Interviewer: The target is a polyketide cyclase/dehydrase from Pseudomonadota.
Target sequence: MEDVNVSVVRELNAPVDAVWDVVSDFGNVSWAMPGAKVDVIGEGPGMIRRLHMPDGGSVEEVLETRDATARSFSYTIPGDMPMPVSNFRAWVQLEPVGGNGTRVSWNASAKALPGSSGAEGQAIFEGLYGQLIDSLEAHLATV
Starting nanobody, the first reference, numbered straight along its chain: QVQLQESGGGLVQPGGSLRLSCAASGTISKISALGWYRQAPGKERELVASILNSFFIDYAESVEGRFTISRDNVKNTLYLQMNSLKPEDTAMYYCRDEKTGSWGQGTQVTVSS

Predicted complex (target, then binder):
């Protein structure tokens, strides 16, 4: 099976602690999916955010690690997956840039299922993560 | 197994419009990402547009602003509205259920004066 490796890196004009407060609150995705129904099960590593899609169905994401000192967290999707990959793992890393900026790295690894290429999987995730960071940037501009 | 069938292709002049449809013979998972791909002669198949849901829709740079993807989960149908068509859009267009990896059989789009 082909590898899927994605890294989308953006610099935002917002302090790193402000960015961290938004993205590290694993159960709150209103900045990315306004009005979406989310069930939160548990707290801290191992907690689940069950994301209800607007057209029905749900995807569960499980927090793997969260380290406020490193400003990094990771998560998996162990159940139903909307794309043709397995062994999905994502991780987010923040780094301060200057006095008031943040470099956001949104990364993922997976294995492409038979009949799918690693390049196709990479393109899909690159688009999704680009849009996700756009939503983050827009949200931070309103706070 | 869900079978996918594209329709709506044809011959059109530059600047024209076409609407492609992709009908499923069964139920597509409501969480599936769905995509439109195209393949021109001698080139590799490329992603044109993908839709996970109304929050996450992505387009290839070459079609952004001109093409619109949409889905109707009640009708099990995926659409691609193609406006301002150019000769370089000439290709066989395929729909795909990304969750299952299932492909449609394709519909030809030809943009020629």
């Amino acid at each position: 099976m082909e590898d899927v490796n994605v890294s989308v890196v953006r610099e935002l004009n917002a302090p790193v602690d402000a960015v961290w407060d938004v993205v590290s609150d694993f159960g709150n995705v209103s900045w990315a999916m306004p009005g979406a129904k989310v069930d939160v099960i548990g707290e801290g590593p191992g907690m689940i955010r069950r994301l209800h899609m607007p057209d029905g169905g749900s995807v569960e994401e499980v927090l793997e690690t969260r380290d406020a000192t490193a400003r990094s967290f990771s998560y998996t999707i162990p159940g139903d997956m909307p794309m043709p990959v397995s062994n999905f793992r994502a991780w987010v890393q923040l780094e301060p840039v200057g006095g008031n900026g943040t470099r956001v790295s949104w990364n993922a690894s997976a294995k492409a299922l038979p009949g799918s290429s690693g390049a196709e999987g990479q393109a899909i995730f690159e688009g999704l993560y680009g849009q996700l960071i756009d939503s983050l940037e827009a949200h931070l501009a309103t706070v | 197994q869900v079978q996918l069938q594209e329709s709506g292709g044809g011959l059109v002049q530059p600047g024209g419009s076409l609407r492609l449809s992709c009908a499923a013979s069964g139920t597509i998972s409501k969480i599936s990402a769905l995509g439109w791909y195209r393949q021109a002669p001698g080139k590799e198949r490329e992603l044109v547009a993908s839709i996970l849901n109304s929050f996450f829709i992505d387009y290839a740079e070459s079609v952004e602003g001109r093409f619109t993807i949409s889905r109707d989960n009640v009708k099990n149908t995926l659409y691609l509205q193609m406006n301002s068509l150019k000769p370089e859009d000439t290709a066989m267009y395929y729909c795909r259920d990304e969750k299952t990896g299932s492909w449609g059989q394709g519909t030809q789009v030809t943009v020629s004066s």
Structures and outcomes here are all computed, not measured, so any effect on binding is a prediction. Trial 1 makes F56H/D58Q in CDR2. Does that weaken the binder's hold on the target?

Designer: In the reference, F56 lies against the target's M33, L128 and L132, and D58 sits against G127. Yes, the predicted hold is reduced, so the reference stays. The model finds no reliable placement for either new side chain. Histidine is more polar than phenylalanine, which may suit that greasy patch less, but the two edits can't be separated.

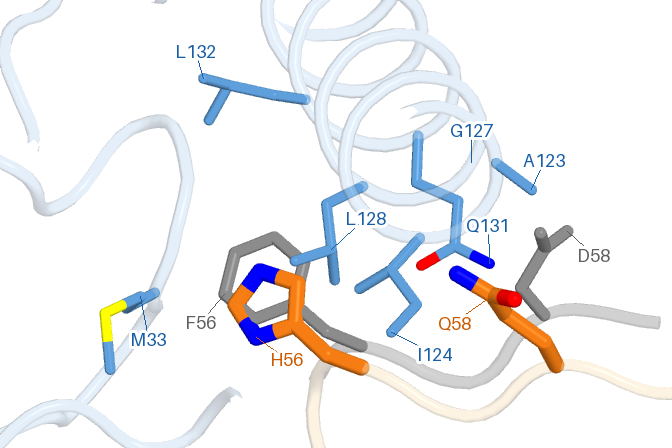
F56H/D58Q near the target's M33, G127, L128 and L132, with the old side chains gray, the new ones orange and the target's residues blue. Dashes in these pictures mark polar contacts in a single prediction; some don't hold up in repeat predictions, and the text doesn't count them.

Interviewer: Trial 2 is A33S/S54K, one edit in CDR1 and one in CDR2. Is it expected to be affinity-enhancing or affinity-reducing?

Designer: A33 shares a backbone-to-backbone hydrogen bond with the target's P82, while S54 only grazes P54. The pair is expected to be affinity-reducing, and the reference is kept. Neither new residue is placed with confidence, so the contacts offer no explanation.

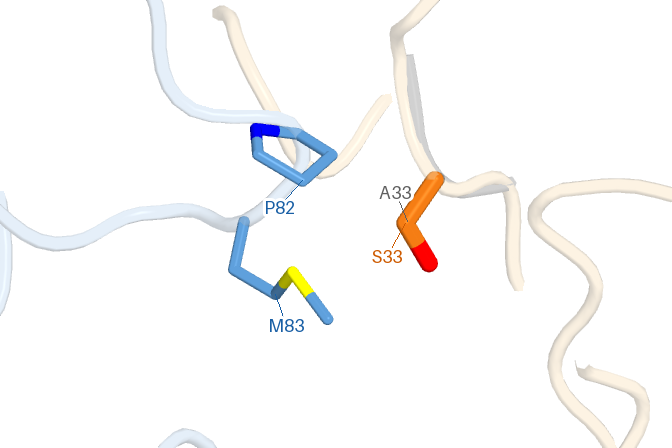
A33S beside the target's P82 and M83.

Interviewer: Trial 3 is a single CDR2 edit, L52M. Is it an upgrade?

Designer: L52 rests on the target's P82. By prediction this is a sidegrade: about equal, so the reference doesn't change. M52 rests on P82 as well. Both side chains are nonpolar and similar in size, which probably explains the tie.

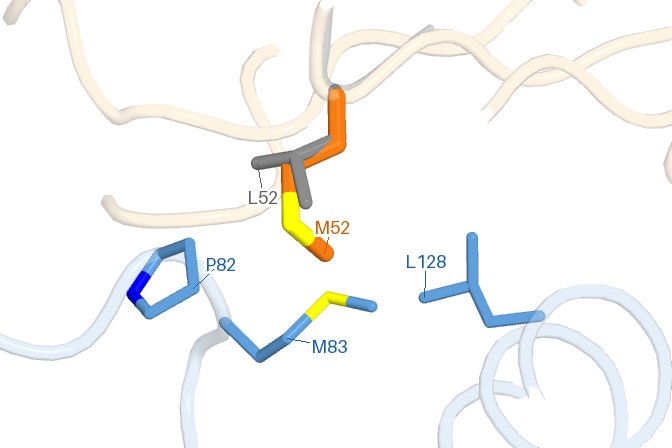
L52M beside the target's P82, M83 and L128.

Interviewer: Trial 4 moves to CDR3 with E98I. Is binding preserved, improved or reduced?

Designer: E98 leans on the target's I124, a charged side chain against a nonpolar one. Predicted binding is improved, and by a large margin, so E98I joins the reference. I98 still meets I124 and now reaches M83 too. Nearby, Y37 gains a hydrogen bond to E120, while R96 loses one to S116. The likely reason is that a nonpolar side chain suits I124 and M83 better than a charged one.

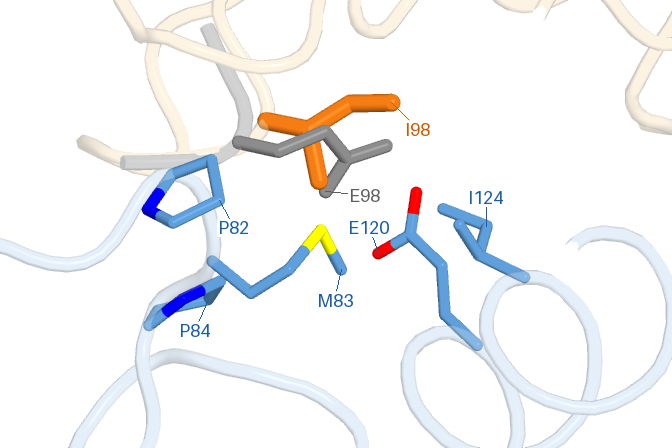
E98I facing the target's M83, E120 and I124.

Interviewer: With I98 in place, trial 5 tries S29P/I31V in CDR1. Does this variant enhance binding?

Designer: S29 makes only slight contact with the target's D80. I31 does far more, covering G57, S58, V59, D80, M81 and P82. No, the variant is predicted to reduce binding, and the reference holds. P29 has no lasting contact, and V31 no longer reaches M81 or P82. Valine is smaller than isoleucine, which may account for that lost reach, though S29P could also contribute.

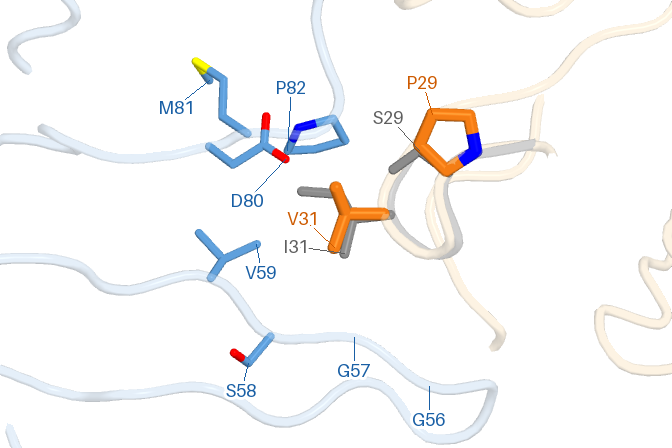
S29P/I31V near the target's G57, S58, V59, D80, M81 and P82.

Interviewer: Trial 6 puts in two tyrosines, I31Y/K99Y. Does the binder hold the target less well?

Designer: I31 has the broad contacts just described. K99, in CDR3, forms a salt bridge with the target's D80, and its side chain hydrogen-bonds to the backbone of M81. Yes, the hold is predicted to be much reduced, so the reference remains. The model can't place either tyrosine reliably. One plausible cost is the salt bridge, since tyrosine lacks lysine's positive charge, but the share of each edit is unknown.

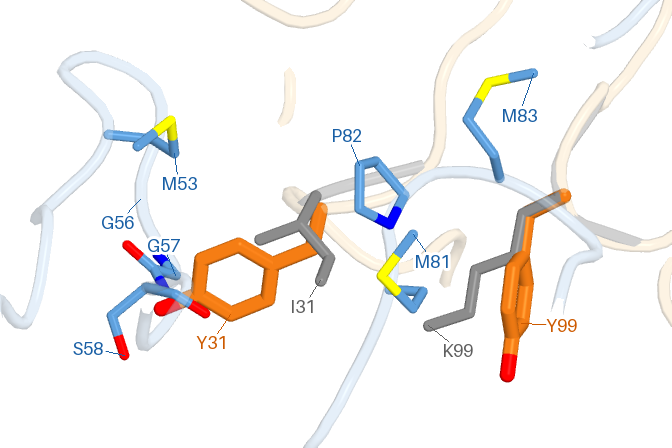
I31Y/K99Y, laid onto the earlier design's pose, near the target's G57, S58, M81 and P82.

Interviewer: Trial 7 goes back to CDR2 with F55Y/D58I. Enhancing or reducing?

Designer: F55 is surrounded by the target's M33, P34, A36 and P54. D58 merely skims G127 and Q131. The pair is expected to be affinity-enhancing, a plain gain, and both edits enter the reference. Y55 keeps all four neighbors, and its side chain adds hydrogen bonds to the backbone of P34 and A36. I58 now sits against I124 and G127. Tyrosine's hydroxyl and isoleucine's nonpolar surface may both help, but this trial can't divide the credit.

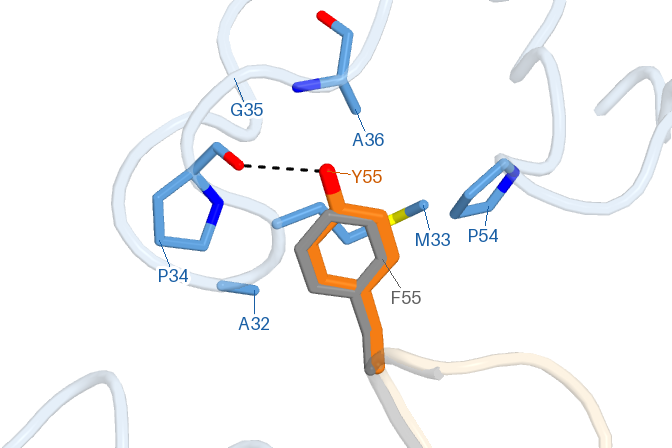
F55Y among the target's M33, P34, A36 and P54.

Interviewer: Trial 8 is I31P/F56D. Is that an upgrade?

Designer: I31 still spans the target from G57 to V59 and from D80 to P82, and F56 still lies on M33, L128 and L132. This is a downgrade, predicted to be a large one, and the reference is unchanged. Neither new residue settles into a dependable position. Aspartate would bring a charge to F56's nonpolar surroundings, a probable penalty, though I31P may matter as much.

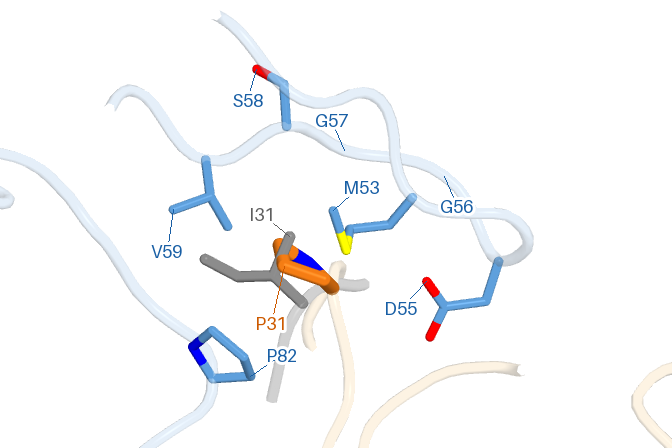
I31P near the target's G57, S58, V59 and P82.

Interviewer: Trial 9 is I31F/A33L, both in CDR1. Is binding preserved, improved or reduced?

Designer: I31 has that same wide contact, and A33 has its backbone hydrogen bond with the target's P82. Binding is predicted to be improved by a large margin, so both edits are carried forward. F31 keeps every neighbor of I31 and adds M53. L33 keeps the backbone bond and adds M83 and I124. A few contacts go elsewhere, including F56's with L132. Larger nonpolar side chains probably cover more of this nonpolar surface, but the edits are untested apart.

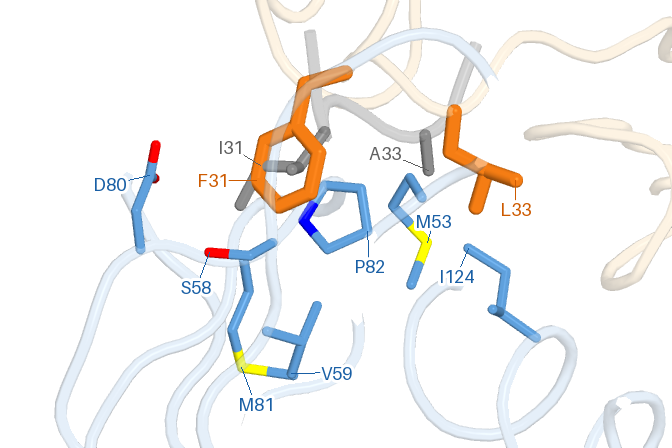
I31F/A33L near the target's M53, V59, M81, P82 and I124.

Interviewer: Trial 10 builds on that with S32L/Y55D. Does it enhance binding?

Designer: S32 just grazes the target's P82. Y55 touches M33, P34, A36 and P54 and hydrogen-bonds to the backbone of P34 and A36. No, binding is predicted to be far weaker, and the reference stands. D55 only skims Q131, and L32 finds no stable contact. L33 also loses its backbone bond with P82. Aspartate is smaller than tyrosine and has no aromatic ring, so it probably can't fill the same space.

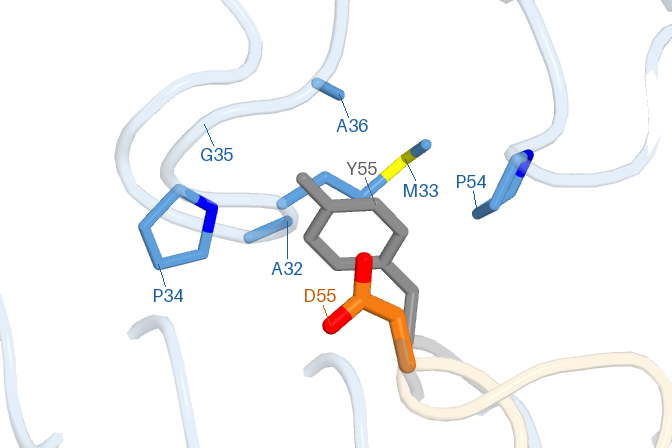
Y55D beside the target's M33, P34, A36 and P54.

Interviewer: Trial 11 pairs CDR2 with CDR3 in F56N/R96T. Does the hold on the target suffer?

Designer: F56 now lies on the target's M33, M53 and L128. R96 forms a salt bridge with E120, and its side chain hydrogen-bonds to the backbone of G115. Yes, the hold is predicted to be greatly reduced, so the reference stays put. N56 only brushes L128 and Q131, T96 has no lasting contact, and the whole binder shifts. Threonine is uncharged and can't replace the salt bridge, a likely part of the loss alongside F56N.

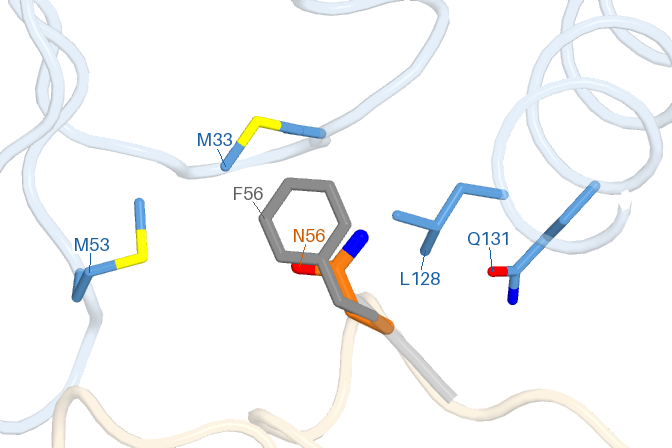
F56N near the target's M33, M53, L128 and Q131.

Interviewer: Trial 12 is S32K/L52G. Which way is affinity expected to go?

Designer: S32 lightly meets the target's P82, and L52 rests on the same residue. The pair is expected to be strongly affinity-reducing, and the reference is retained. K32 has no steady contact, and G52 only grazes D55. F31 loses S58 and D80, and L33 loses its backbone bond with P82. Glycine has no side chain to cover P82, a probable factor, though S32K isn't ruled out.

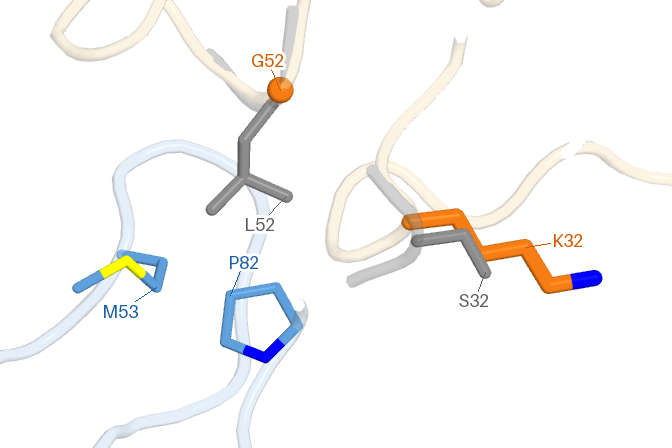
S32K/L52G near the target's P82.

Interviewer: Trial 13 is K30I/Y55G. An upgrade?

Designer: K30 sits against the target's D55, and Y55 has the contacts and hydrogen bonds described earlier. It is a downgrade, predicted to be large, so the reference carries on. The model gives no trustworthy position for either new residue. G55 lacks the ring and hydroxyl that Y55 uses, which may explain much of the drop, but K30I is mixed in.

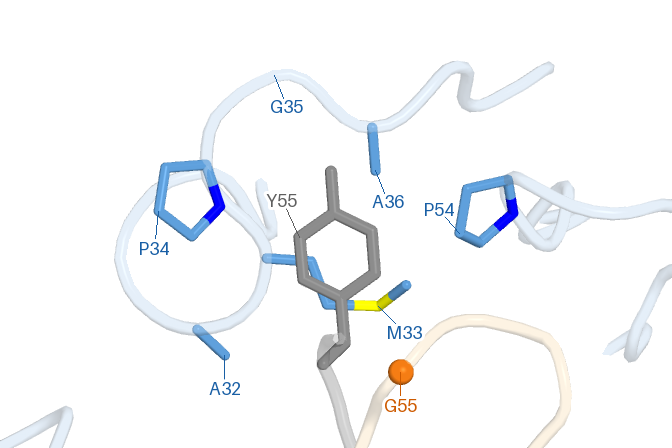
Y55G, laid onto the earlier design's pose, near the target's M33, P34, A36 and P54.

Interviewer: Trial 14 is I58R alone. Is binding preserved, improved or reduced?

Designer: I58 lies against the target's I124, G127 and L128. Binding is predicted to be reduced, and the reference keeps I58. R58 touches G127 and Q131 but leaves I124 and L128. I98 loses I124 as well. A charged side chain is probably a poorer match for those two nonpolar residues.

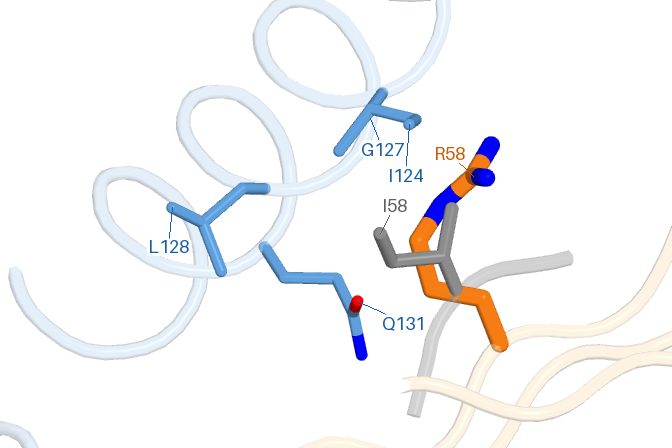
I58R near the target's I124, G127, L128 and Q131.

Interviewer: Trial 15 is F31Q alone. Does this variant enhance binding?

Designer: F31 spans the target's M53, G57, S58, V59, D80, M81 and P82. No, it is predicted to reduce binding, so F31 stays in the reference. Q31 keeps only G57, although L33 picks up contact with P82. Glutamine is polar and has no ring, so it likely suits this largely nonpolar surface less.

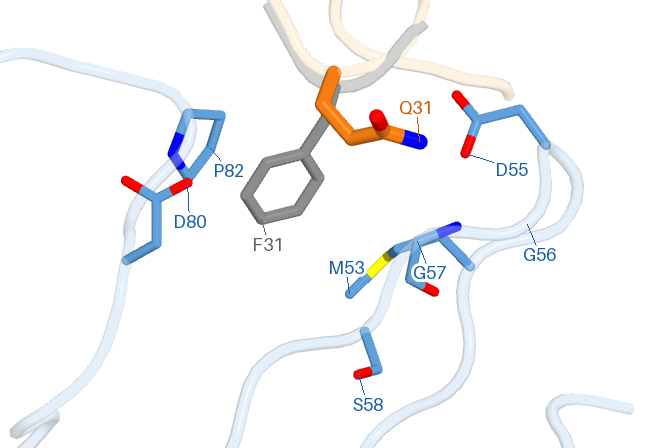
F31Q near the target's M53, G57, S58, D80 and P82.

Interviewer: Trial 16 is I98F alone. Does it loosen the binder's hold?

Designer: I98 touches the target's P84 and I124. Yes, the predicted hold is reduced, and the reference keeps I98. F98 retains both contacts and adds E120, yet I58 loses I124 and K99 loses its hydrogen bond to the backbone of M81. The bulkier ring may be disturbing its neighbors.

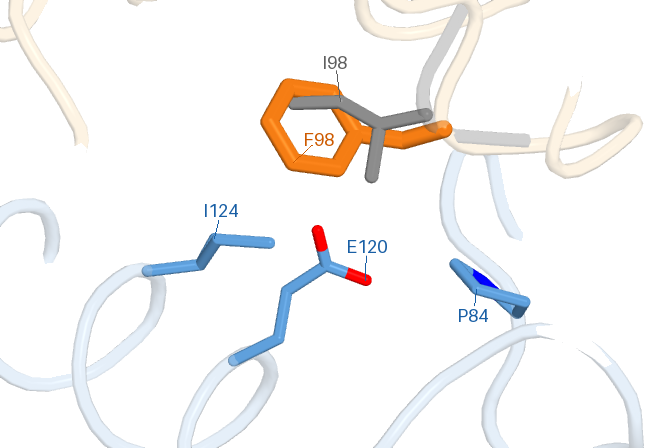
I98F near the target's P84, E120 and I124.

Interviewer: Trial 17 is F31Y alone, adding one hydroxyl. Enhancing or reducing?

Designer: F31 has the seven target neighbors listed for trial 15. The edit is expected to be affinity-reducing, and the reference is unaltered. Y31 only skims S58 and P82, while N73 gains a hydrogen bond to D55. The added polar group is perhaps unwelcome in this setting.

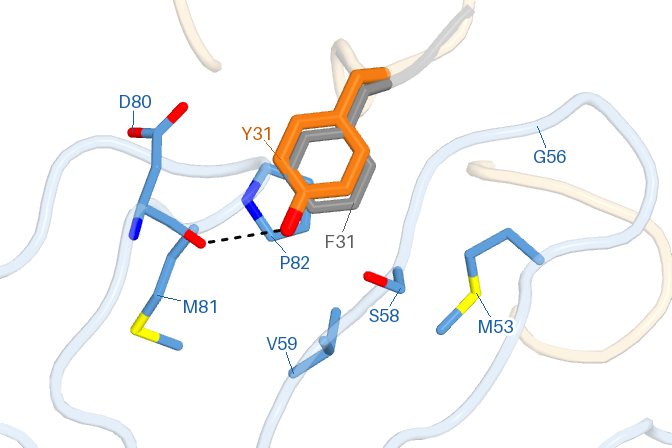
F31Y near the target's M53, S58, V59, D80, M81 and P82.

Interviewer: Trial 18 is F31M/I58W. Is it an upgrade?

Designer: F31 has those same seven neighbors, and I58 lies on the target's I124, G127 and L128. It is a downgrade, predicted to be large, so the reference survives. M31 keeps just M53 and G57, and W58 touches G127 and Q131. L33 and I98 both lose I124. Tryptophan's bulk may fit poorly beside I124, but F31M could be equally responsible.

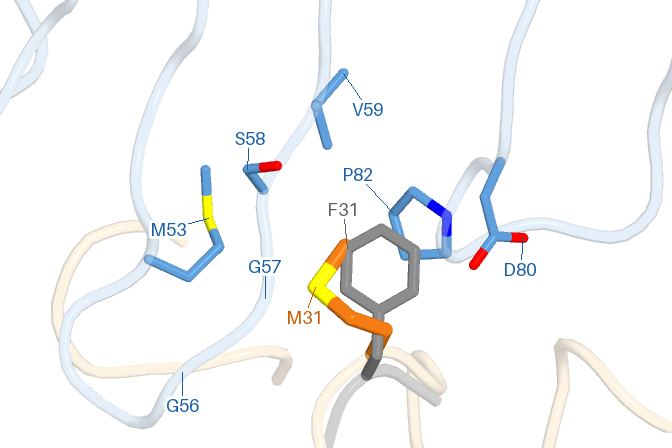
F31M near the target's M53, G57, S58, V59, D80 and P82.

Interviewer: Which design is best overall?

Designer: The reference set in trial 9, carrying I31F, A33L, F55Y, D58I and E98I. It is predicted to bind far better than the start.
Best design: QVQLQESGGGLVQPGGSLRLSCAASGTISKFSLLGWYRQAPGKERELVASILNSYFIIYAESVEGRFTISRDNVKNTLYLQMNSLKPEDTAMYYCRDIKTGSWGQGTQVTVSS

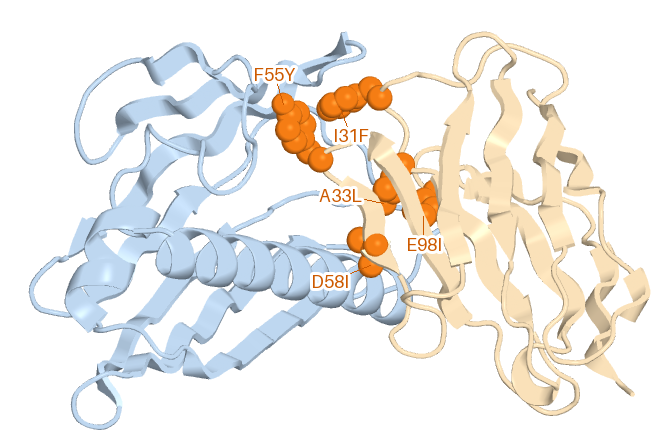
The whole complex, with the target pale blue, the binder pale orange and the side chains that differ from the start shown as orange spheres.

Interviewer: So what does this target want from a binder?

Designer: The predictions favor a mostly nonpolar face with a few well-placed polar contacts. Position 31 carries much of it and favors phenylalanine: glutamine and tyrosine each do worse alone, and valine, proline and methionine do worse in pairs. Position 98 wants a mid-sized nonpolar side chain, since isoleucine beats both glutamate and phenylalanine. Position 58 favors isoleucine over arginine, and tryptophan there fares badly in a pair. Leucine at 33 looks helpful, though it was only tried with I31F.

At 55, tyrosine is the best choice seen, while aspartate and glycine appear in pairs that fall sharply. At 56, keep phenylalanine, as every pair with a polar or charged replacement loses. Position 52 accepts leucine or methionine, but glycine looks risky. K99 and R96 offer positive charge to the target's D80 and E120, and the pairs that remove either one do much worse. What to avoid, then, is charge against I124, lost bulk around M33 and P82, and extra size at 98.